Mutations at the interface between an antibody Fv and a bacterial heavy-metal-associated domain

The starting design was an antibody Fv of 227 residues, modelled against a bacterial heavy-metal-associated domain-containing protein. It sat across loops and helices of the target, with VH mostly on the loops and VL on the helices.

Target sequence: MSKVFLQVEGMSCGSCVKHVTKALNEVPGVDDVAVDLDAGRATVEGSADASALTEALKDAGYPATVDDSVRPA

Starting design: VH: EVQLQQSGAELVKPGASVKISCKASGYTFTNYWMNWVKQSRGKSLEWIGYIAIRLDSTNYNQRFKGKATLTVDKSSSTAYIQLNSLTSEDSAVYYCARGLTDYPRPMDYWGQGTSVTVSS VL: DIVMTQTTSSLSASLGDRVTISCRASQDIEKHLNWYQQKPDGTVKLLLYYTSNLQSGVPSRFSGSGSGTDYSLTISNLEPEDIATYYCQQDDWPPYTFGGGTKLEIK

Modelled complex:
Amino acid sequence: MSKVFLQVEGMSCGSCVKHVTKALNEVPGVDDVAVDLDAGRATVEGSADASALTEALKDAGYPATVDDSVRPA
Amino acid sequence: EVQLQQSGAELVKPGASVKISCKASGYTFTNYWMNWVKQSRGKSLEWIGYIAIRLDSTNYNQRFKGKATLTVDKSSSTAYIQLNSLTSEDSAVYYCARGLTDYPRPMDYWGQGTSVTVSS
Amino acid sequence: DIVMTQTTSSLSASLGDRVTISCRASQDIEKHLNWYQQKPDGTVKLLLYYTSNLQSGVPSRFSGSGSGTDYSLTISNLEPEDIATYYCQQDDWPPYTFGGGTKLEIK
């Protein structure tokens, strides 16, 4: 099990949290998603590749980068 | 005094490519996104996609994947759309439009439009 | 894709009238609905965003309302400069789709 930390552009409201959470949960291999709206960060647990996660967010309208400053699980 | 100045009209042959520029001024280019919108003669507006400029990240309407490529030159504050393998269906006016990064994300300022005519 | 429908493709009204332009989404868009004005010369500008927020520099005779799937733009005290085509557009989920437009003519 690994954690991926994502810095997400454009999260400014509660409906953004729902959209980001939905988009990430639809990626195969995702076990859990936590969204920190104030930090603009999503944390994803599971076996999904970071590139699949950022692509899903990109397609949902939330460009994101992997936050390598946080140690993965 | 936000301004988006687009390059001039294009008359091209089928199979060619064109690249349209959109020069931004009056604001910090990298703090916004740039959308592109197509309007065929007598028809509605059709969203092509955007580029999130700071991240250099694109989002395309599926209908335009493979047809359109969105890029930016941050040093000149200029956005571009390249249209490939042109057919008469690509004849339209193309607009650039500035987008906000946070929701709501209206297109708050638009370029003047660039007419592309594909002669057959 | 979310389909945006403006069932009235054109309408005529008199100066000073109040007109309402309707827009319907194929699913709940949670008020993520914008309105644009396109003048006959092709220039486009934002009128309203997030259903009812008036863009800076837009006259207060323009207003918007709606929720769920049903939205409207109201122009009160119609003026000659309001001759234009009006488009709704959703920005809830990509692709960010437009309605078919409503052309306003003044008799």
């Amino acid at each position: 099990m690994s954690k991926v930390f994502l810095q997400v552009e454009g999260m400014s409201c509660g409906s953004c949290v729902k959209h980001v959470t939905k988009a990430l949960n639809e990626v195969p291999g995702v076990d859990d998603v936590a969204v920190d709206l104030d930090a603009g960060r999503a944390t994803v647990e599971g076996s999904a590749d970071a590139s699949a996660l950022t692509e899903a967010l990109k397609d949902a309208g939330y460009p994101a980068t992997v936050d390598d400053s946080v140690r993965p699980a | 005094e936000v301004q988006l100045q687009q390059s001039g009209a294009e008359l091209v042959k089928p199979g060619a490519s064109v690249k349209i520029s959109c020069k931004a001024s009056g604001y910090t280019f990298t703090n916004y996104w740039m959308n592109w919108v197509k309007q065929s003669r007598g028809k509605s507006l059709e969203w092509i996609g955007y580029i999130a400029i700071r991240l250099d990240s694109t989002n395309y309407n599926q209908r335009f994947k493979g047809k359109a490529t969105l890029t930016v030159d941050k040093s000149s504050s200029t956005a571009y759309i390249q249209l490939n393998s042109l057919t008469s269906e690509d004849s339209a006016v193309y607009y650039c439009a500035r987008g906000l990064t946070d929701y709501p994300r209206p297109m708050d300022y638009w370029g003047q439009g660039t007419s592309v005519t594909v002669s057959s | 894709d979310i389909v945006m429908t403006q069932t009235t493709s054109s309408l005529s009204a008199s100066l000073g009238d109040r007109v309402t332009i309707s827009c319907r989404a194929s699913q709940d868009i949670e008020k993520h609905l914008n309105w644009y004005q396109q003048k006959p010369d092709g220039t486009v500008k934002l009128l309203l965003y997030y259903t009812s927020n008036l863009q800076s520099g837009v006259p207060s005779r323009f207003s918007g309302s709606g929720s769920g799937t049903d939205y409207s733009l109201t122009i009160s005290n119609l003026e000659p400069e309001d001759i234009a085509t009006y488009y709704c557009q959703q920005d809830d989920w990509p692709p960010y789709t437009f309605g078919g437009g409503t052309k306003l003519e003044i008799k």

All structures and binding outcomes described here were computed, and none was measured. Residues are numbered sequentially along each chain, not by an antibody scheme, and binder residues carry the label VH or VL.

At the outset, VH W33 and VH L55 lay against target E9 and P63, and VH A52 against P63. VH D102 rested on target S12, VH Y103 covered target C16 and Y62, and VH N59 and VH R105 hydrogen bonded to the target backbone at K58 and G61, respectively. VL E30 formed a salt bridge with target K18, VL D92 hydrogen bonded to target H19, and VL W93 and VL P94 met target A60.

The first step, VH A52T + VH Y103F, tended to leave predicted binding alone. The threonine only grazed target P63, while the phenylalanine preserved the backbone hydrogen bond to target S12 and the packing against C16 and Y62. VL D92 gained a backbone hydrogen bond to target H19, and VH L55 lost contact with target P63. The tyrosine hydroxyl appeared dispensable in this setting. The starting design remained the reference, meaning the best design so far, on which each step was built and against which it was judged.

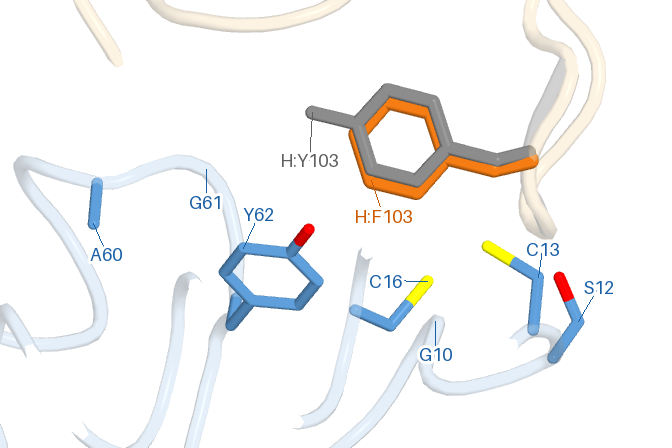
VH Y103F near target S12, C16 and Y62, with the old side chain gray, the new one orange and the target residues blue. Here and below, any dashes link polar atoms that lie close in one sampled model; the discussion ignores those that don't recur across predictions.

With VH D102T, the prediction was that binding would probably be compromised. The aspartate had rested on target S12, and the variant could not be placed reliably on the target. No new contacts were therefore available to explain the cost of exchanging a carboxylate for a neutral, branched side chain. The mutation was dropped.

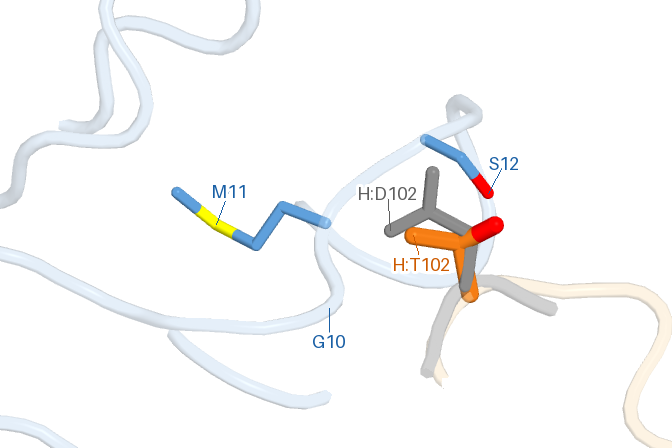
VH D102T beside target G10, M11 and S12.

Predicted binding by the VH Y50D + VH T58R + VH N59D variant trailed that of the reference. The tyrosine and threonine had made only glancing contact around target K58, whose backbone the asparagine had bonded. No dependable pose emerged. Two new carboxylates near target D59 might have been repelled, but the three effects could not be separated, and none of the mutations was kept.

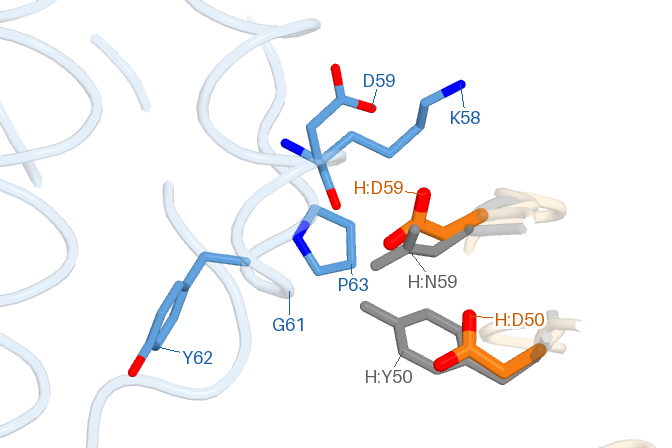
VH N59D and VH Y50D with target K58, D59, G61, Y62 and P63.

In the computational screen, VH Y103K + VL W93Y was predicted to strengthen binding. The lysine retained the backbone hydrogen bond to target S12 and the contact with C16, and it hydrogen bonded to target Y62 where the ring had packed. The smaller aromatic at VL 93 still covered target H19 and A60 but no longer reached K22, and VL D92 gained a hydrogen bond to target S15. The added polar contacts may have helped, although neither mutation could be credited alone. This variant became the reference.

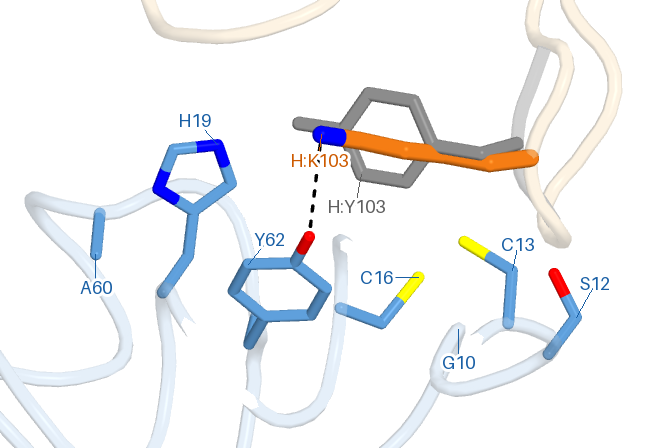
VH Y103K among target S12, C13, C16 and Y62.

It seemed that VH R105A left computed affinity lower. The arginine had hydrogen bonded to the backbone of target G61, whereas alanine made no lasting contact. VL H32 gained a hydrogen bond to target S15, but VH W33, VH N59 and VH D102 lost interactions with target E9, K58 and S12, respectively. The long hydrogen bond donor probably helped to seat VH as a whole, and it was retained.

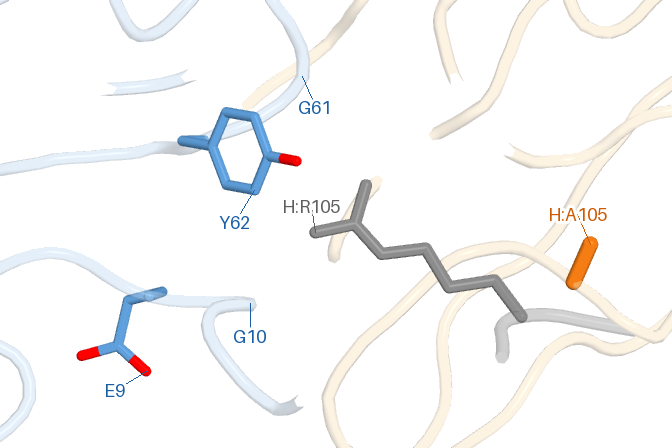
VH R105A near target E9, G10, G61 and Y62.

The model suggested that VL Y93F had little effect on recognition of the target. Both rings lay against target H19 and A60, implying that the aromatic surface mattered more than the hydroxyl. The reference kept its tyrosine.

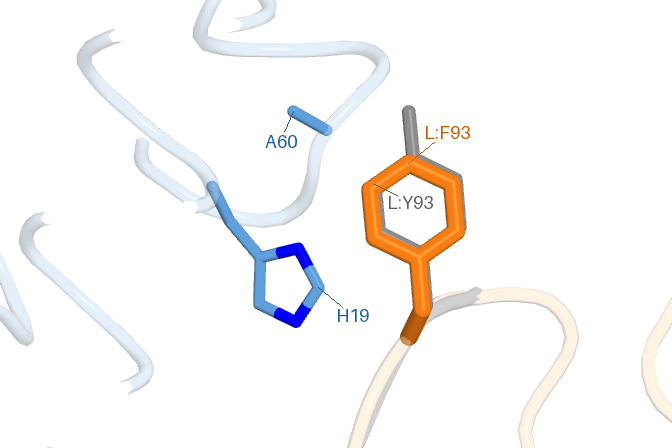
VL Y93F beside target H19 and A60.

The next step was VH A52K, which greatly worsened predicted binding. The alanine had sat at the fringe of target E9 and P63, and the lysine variant found no trustworthy pose. Although a positive charge might have paired with target E9, the result suggested too little room for a long side chain. Alanine stayed.

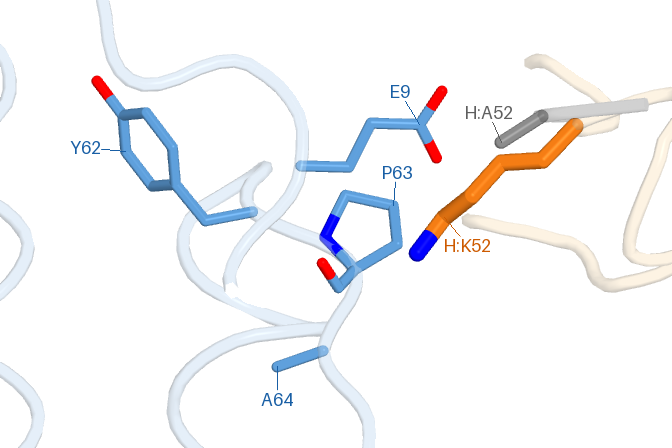
VH A52K, laid onto the earlier design's pose, with target E9, Y62, P63 and A64.

With VH T101V, binding was expected to improve. Threonine had only brushed target E9 and G10, while valine, similar in shape but with a methyl replacing the hydroxyl, settled against E9. VH N59 gained a hydrogen bond to the backbone of target D59, and VH W33 lost its bond to target E9. Nonpolar contact with the glutamate's methylene groups was a plausible source of the gain. The mutation was carried into the new reference.

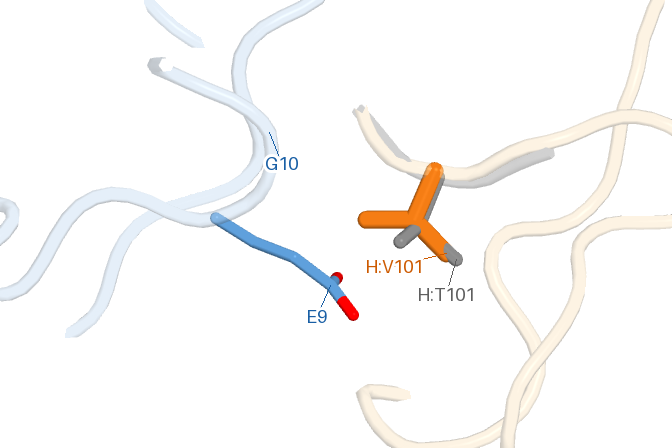
VH T101V next to target E9 and G10.

When VH D102T was made on this background, predicted binding fell far behind that of the reference. The threonine kept the aspartate's contact with target S12 and added one with G10, but VH R105 lost a hydrogen bond to the target G10 backbone. These modest shifts did not readily explain so large a decline. The reference was unchanged.

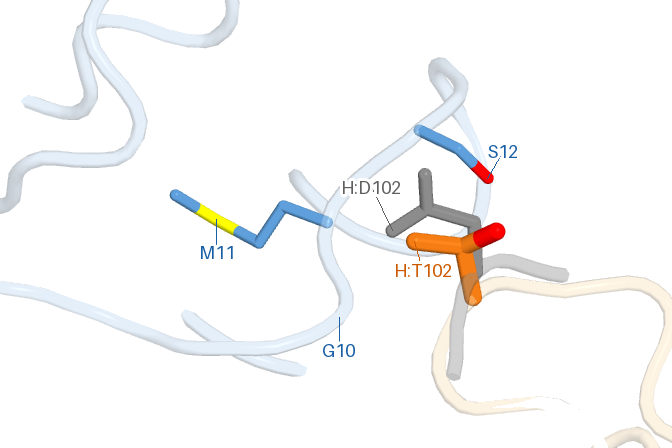
VH D102T with the target segment comprising G10, M11 and S12.

VH W33Y + VH D102T + VH K103Y was predicted to strengthen binding. VH Y33 kept the packing against target E9 and P63 and added a hydrogen bond to E9, while VH T102 lay on target G10 instead of S12. VH Y103 retained the contacts with target S12 and C16, packed against Y62 in place of the lysine's hydrogen bond, and bonded to the backbone of G61. Its own backbone also paired with that of target G10. Elsewhere, VH Y50 gained a hydrogen bond to the target G61 backbone, while VH N59 and VH R105 lost theirs to target D59 and G10.

The threonine, twice unfavorable alone, was thus accommodated in company, perhaps because the accompanying tyrosines let the loop lie differently along the target backbone. Whether it helped or was merely tolerated remained unresolved. All three mutations entered the reference.

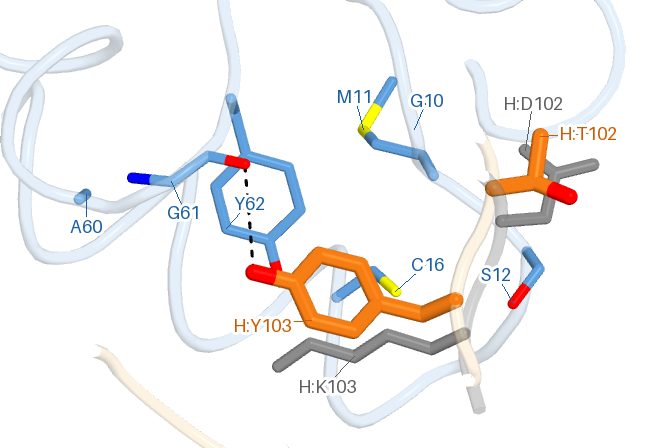
VH K103Y and VH D102T with target G10, S12, C16, G61 and Y62.

VL E30D appeared to leave modelled affinity about where it was. One methylene shorter, the aspartate gave up the salt bridge to target K18 and only skimmed target S15. The bridge therefore seemed to contribute little, as is common for ion pairs exposed to water. The reference kept glutamate.

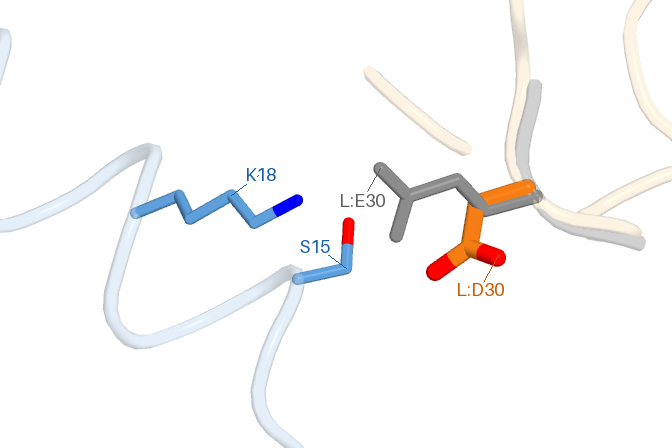
VL E30D near target S15 and K18.

According to the model, VH L55Y + VH N59Y + VL H32L severely hindered recognition. VH L55 had packed against target E9 and P63, VH N59 had bonded to the target K58 backbone, and VL H32 had lightly touched target C13 and S15. The variant had no reliable placement. Crowding by two new rings in the same VH loop was possible, but no single mutation could be blamed, and all were discarded.

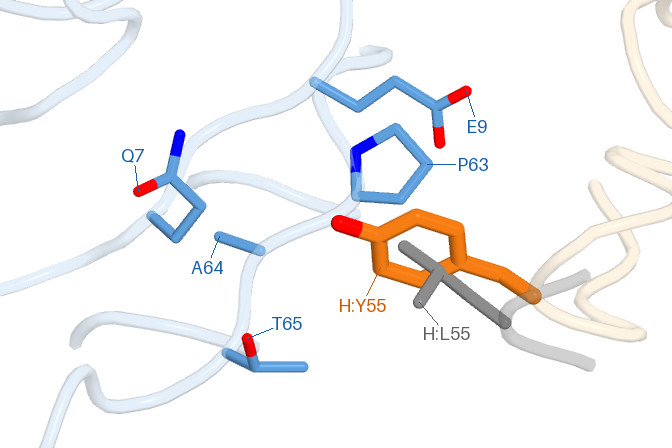
VH L55Y with target Q7, E9, P63, A64 and T65.

Then came VH A52H, which made predicted binding much worse. The alanine had again been in marginal contact with target E9 and P63, and the histidine variant could not be positioned with confidence. Together with the tolerance of threonine and the penalty for lysine, this pointed to a size limit. The mutation was not adopted.

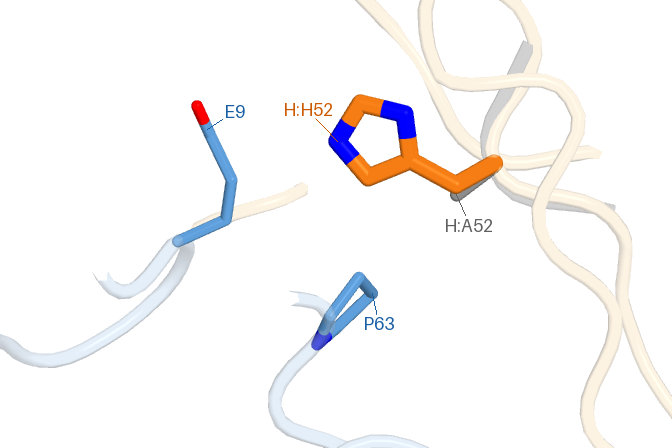
VH A52H beside target E9 and P63.

With VH Y33W + VH V101S + VL D92Y, binding was expected to be heavily compromised. The tryptophan still covered target E9 and P63 but lacked the hydrogen bond to E9, and the serine scarcely reached the glutamate on which valine had rested. VL Y92 exchanged the aspartate's hydrogen bonds to target S15 and H19 for one to K18 and packing against H19. VH Y103 also lost its bonds to the target G10 and G61 backbone. The decline probably reflected these combined losses, whose shares were unknown, and the reference stood.

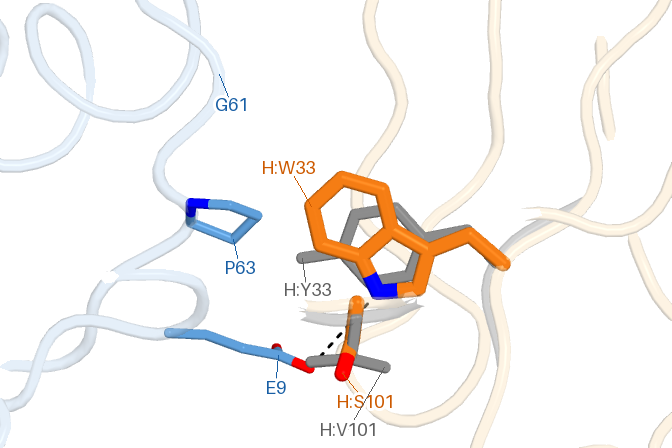
VH Y33W and VH V101S with target E9, G61 and P63.

Computed binding by the VL Q55H variant resembled that of the reference. Neither side chain made a persistent contact with the target, as suited a position outside the interface, and glutamine was kept.

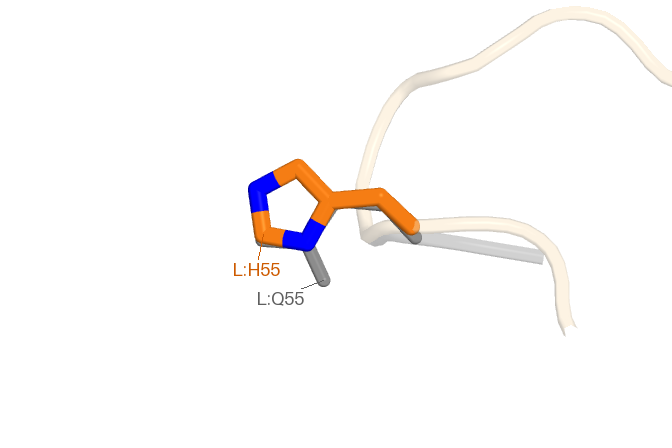
VL Q55H, with no target residue close enough to be drawn.

The best design overall was the reference established in the tenth step. It differed from the start by VH W33Y + VH T101V + VH D102T + VL W93Y, with VH 103 back at tyrosine. Its predicted binding was far better than that of the starting design, and its interface was modelled with confidence.

Final design: VH: EVQLQQSGAELVKPGASVKISCKASGYTFTNYYMNWVKQSRGKSLEWIGYIAIRLDSTNYNQRFKGKATLTVDKSSSTAYIQLNSLTSEDSAVYYCARGLVTYPRPMDYWGQGTSVTVSS VL: DIVMTQTTSSLSASLGDRVTISCRASQDIEKHLNWYQQKPDGTVKLLLYYTSNLQSGVPSRFSGSGSGTDYSLTISNLEPEDIATYYCQQDDYPPYTFGGGTKLEIK

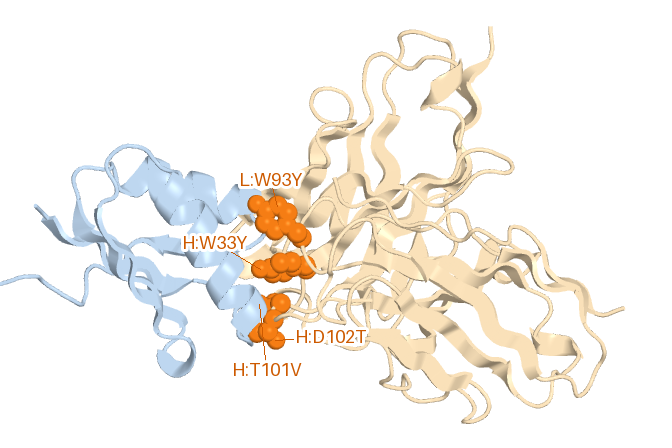
The whole final complex, with the target pale blue, the binder pale orange and side chains that differ from the start shown as orange spheres.

Taken together, the predictions favored a binder that surrounded target E9 and P63 and hydrogen bonded to the backbone of the target loops. Valine at VH 101 was the only gain isolated by a single mutation, and it shared E9 with tyrosine at VH 33 and leucine at VH 55. Arginine at VH 105 and tyrosines at VH 50 and VH 103 engaged the target G61 backbone, with VH Y103 also covering target C16 and Y62, while asparagine at VH 59 held the target K58 backbone. Around target S15, H19 and A60, the favored arrangement was a hydrogen bonding aspartate at VL 92 beside tyrosine or phenylalanine at VL 93, and the VL E30 salt bridge seemed optional. The predictions argued against large side chains at VH 52, truncation of VH R105, and VH D102T on its own. Less certainly, because the mutations came in groups, they also disfavored adding acids at VH 50 and VH 59 or bulky rings at VH 55, VH 59 and VL 92.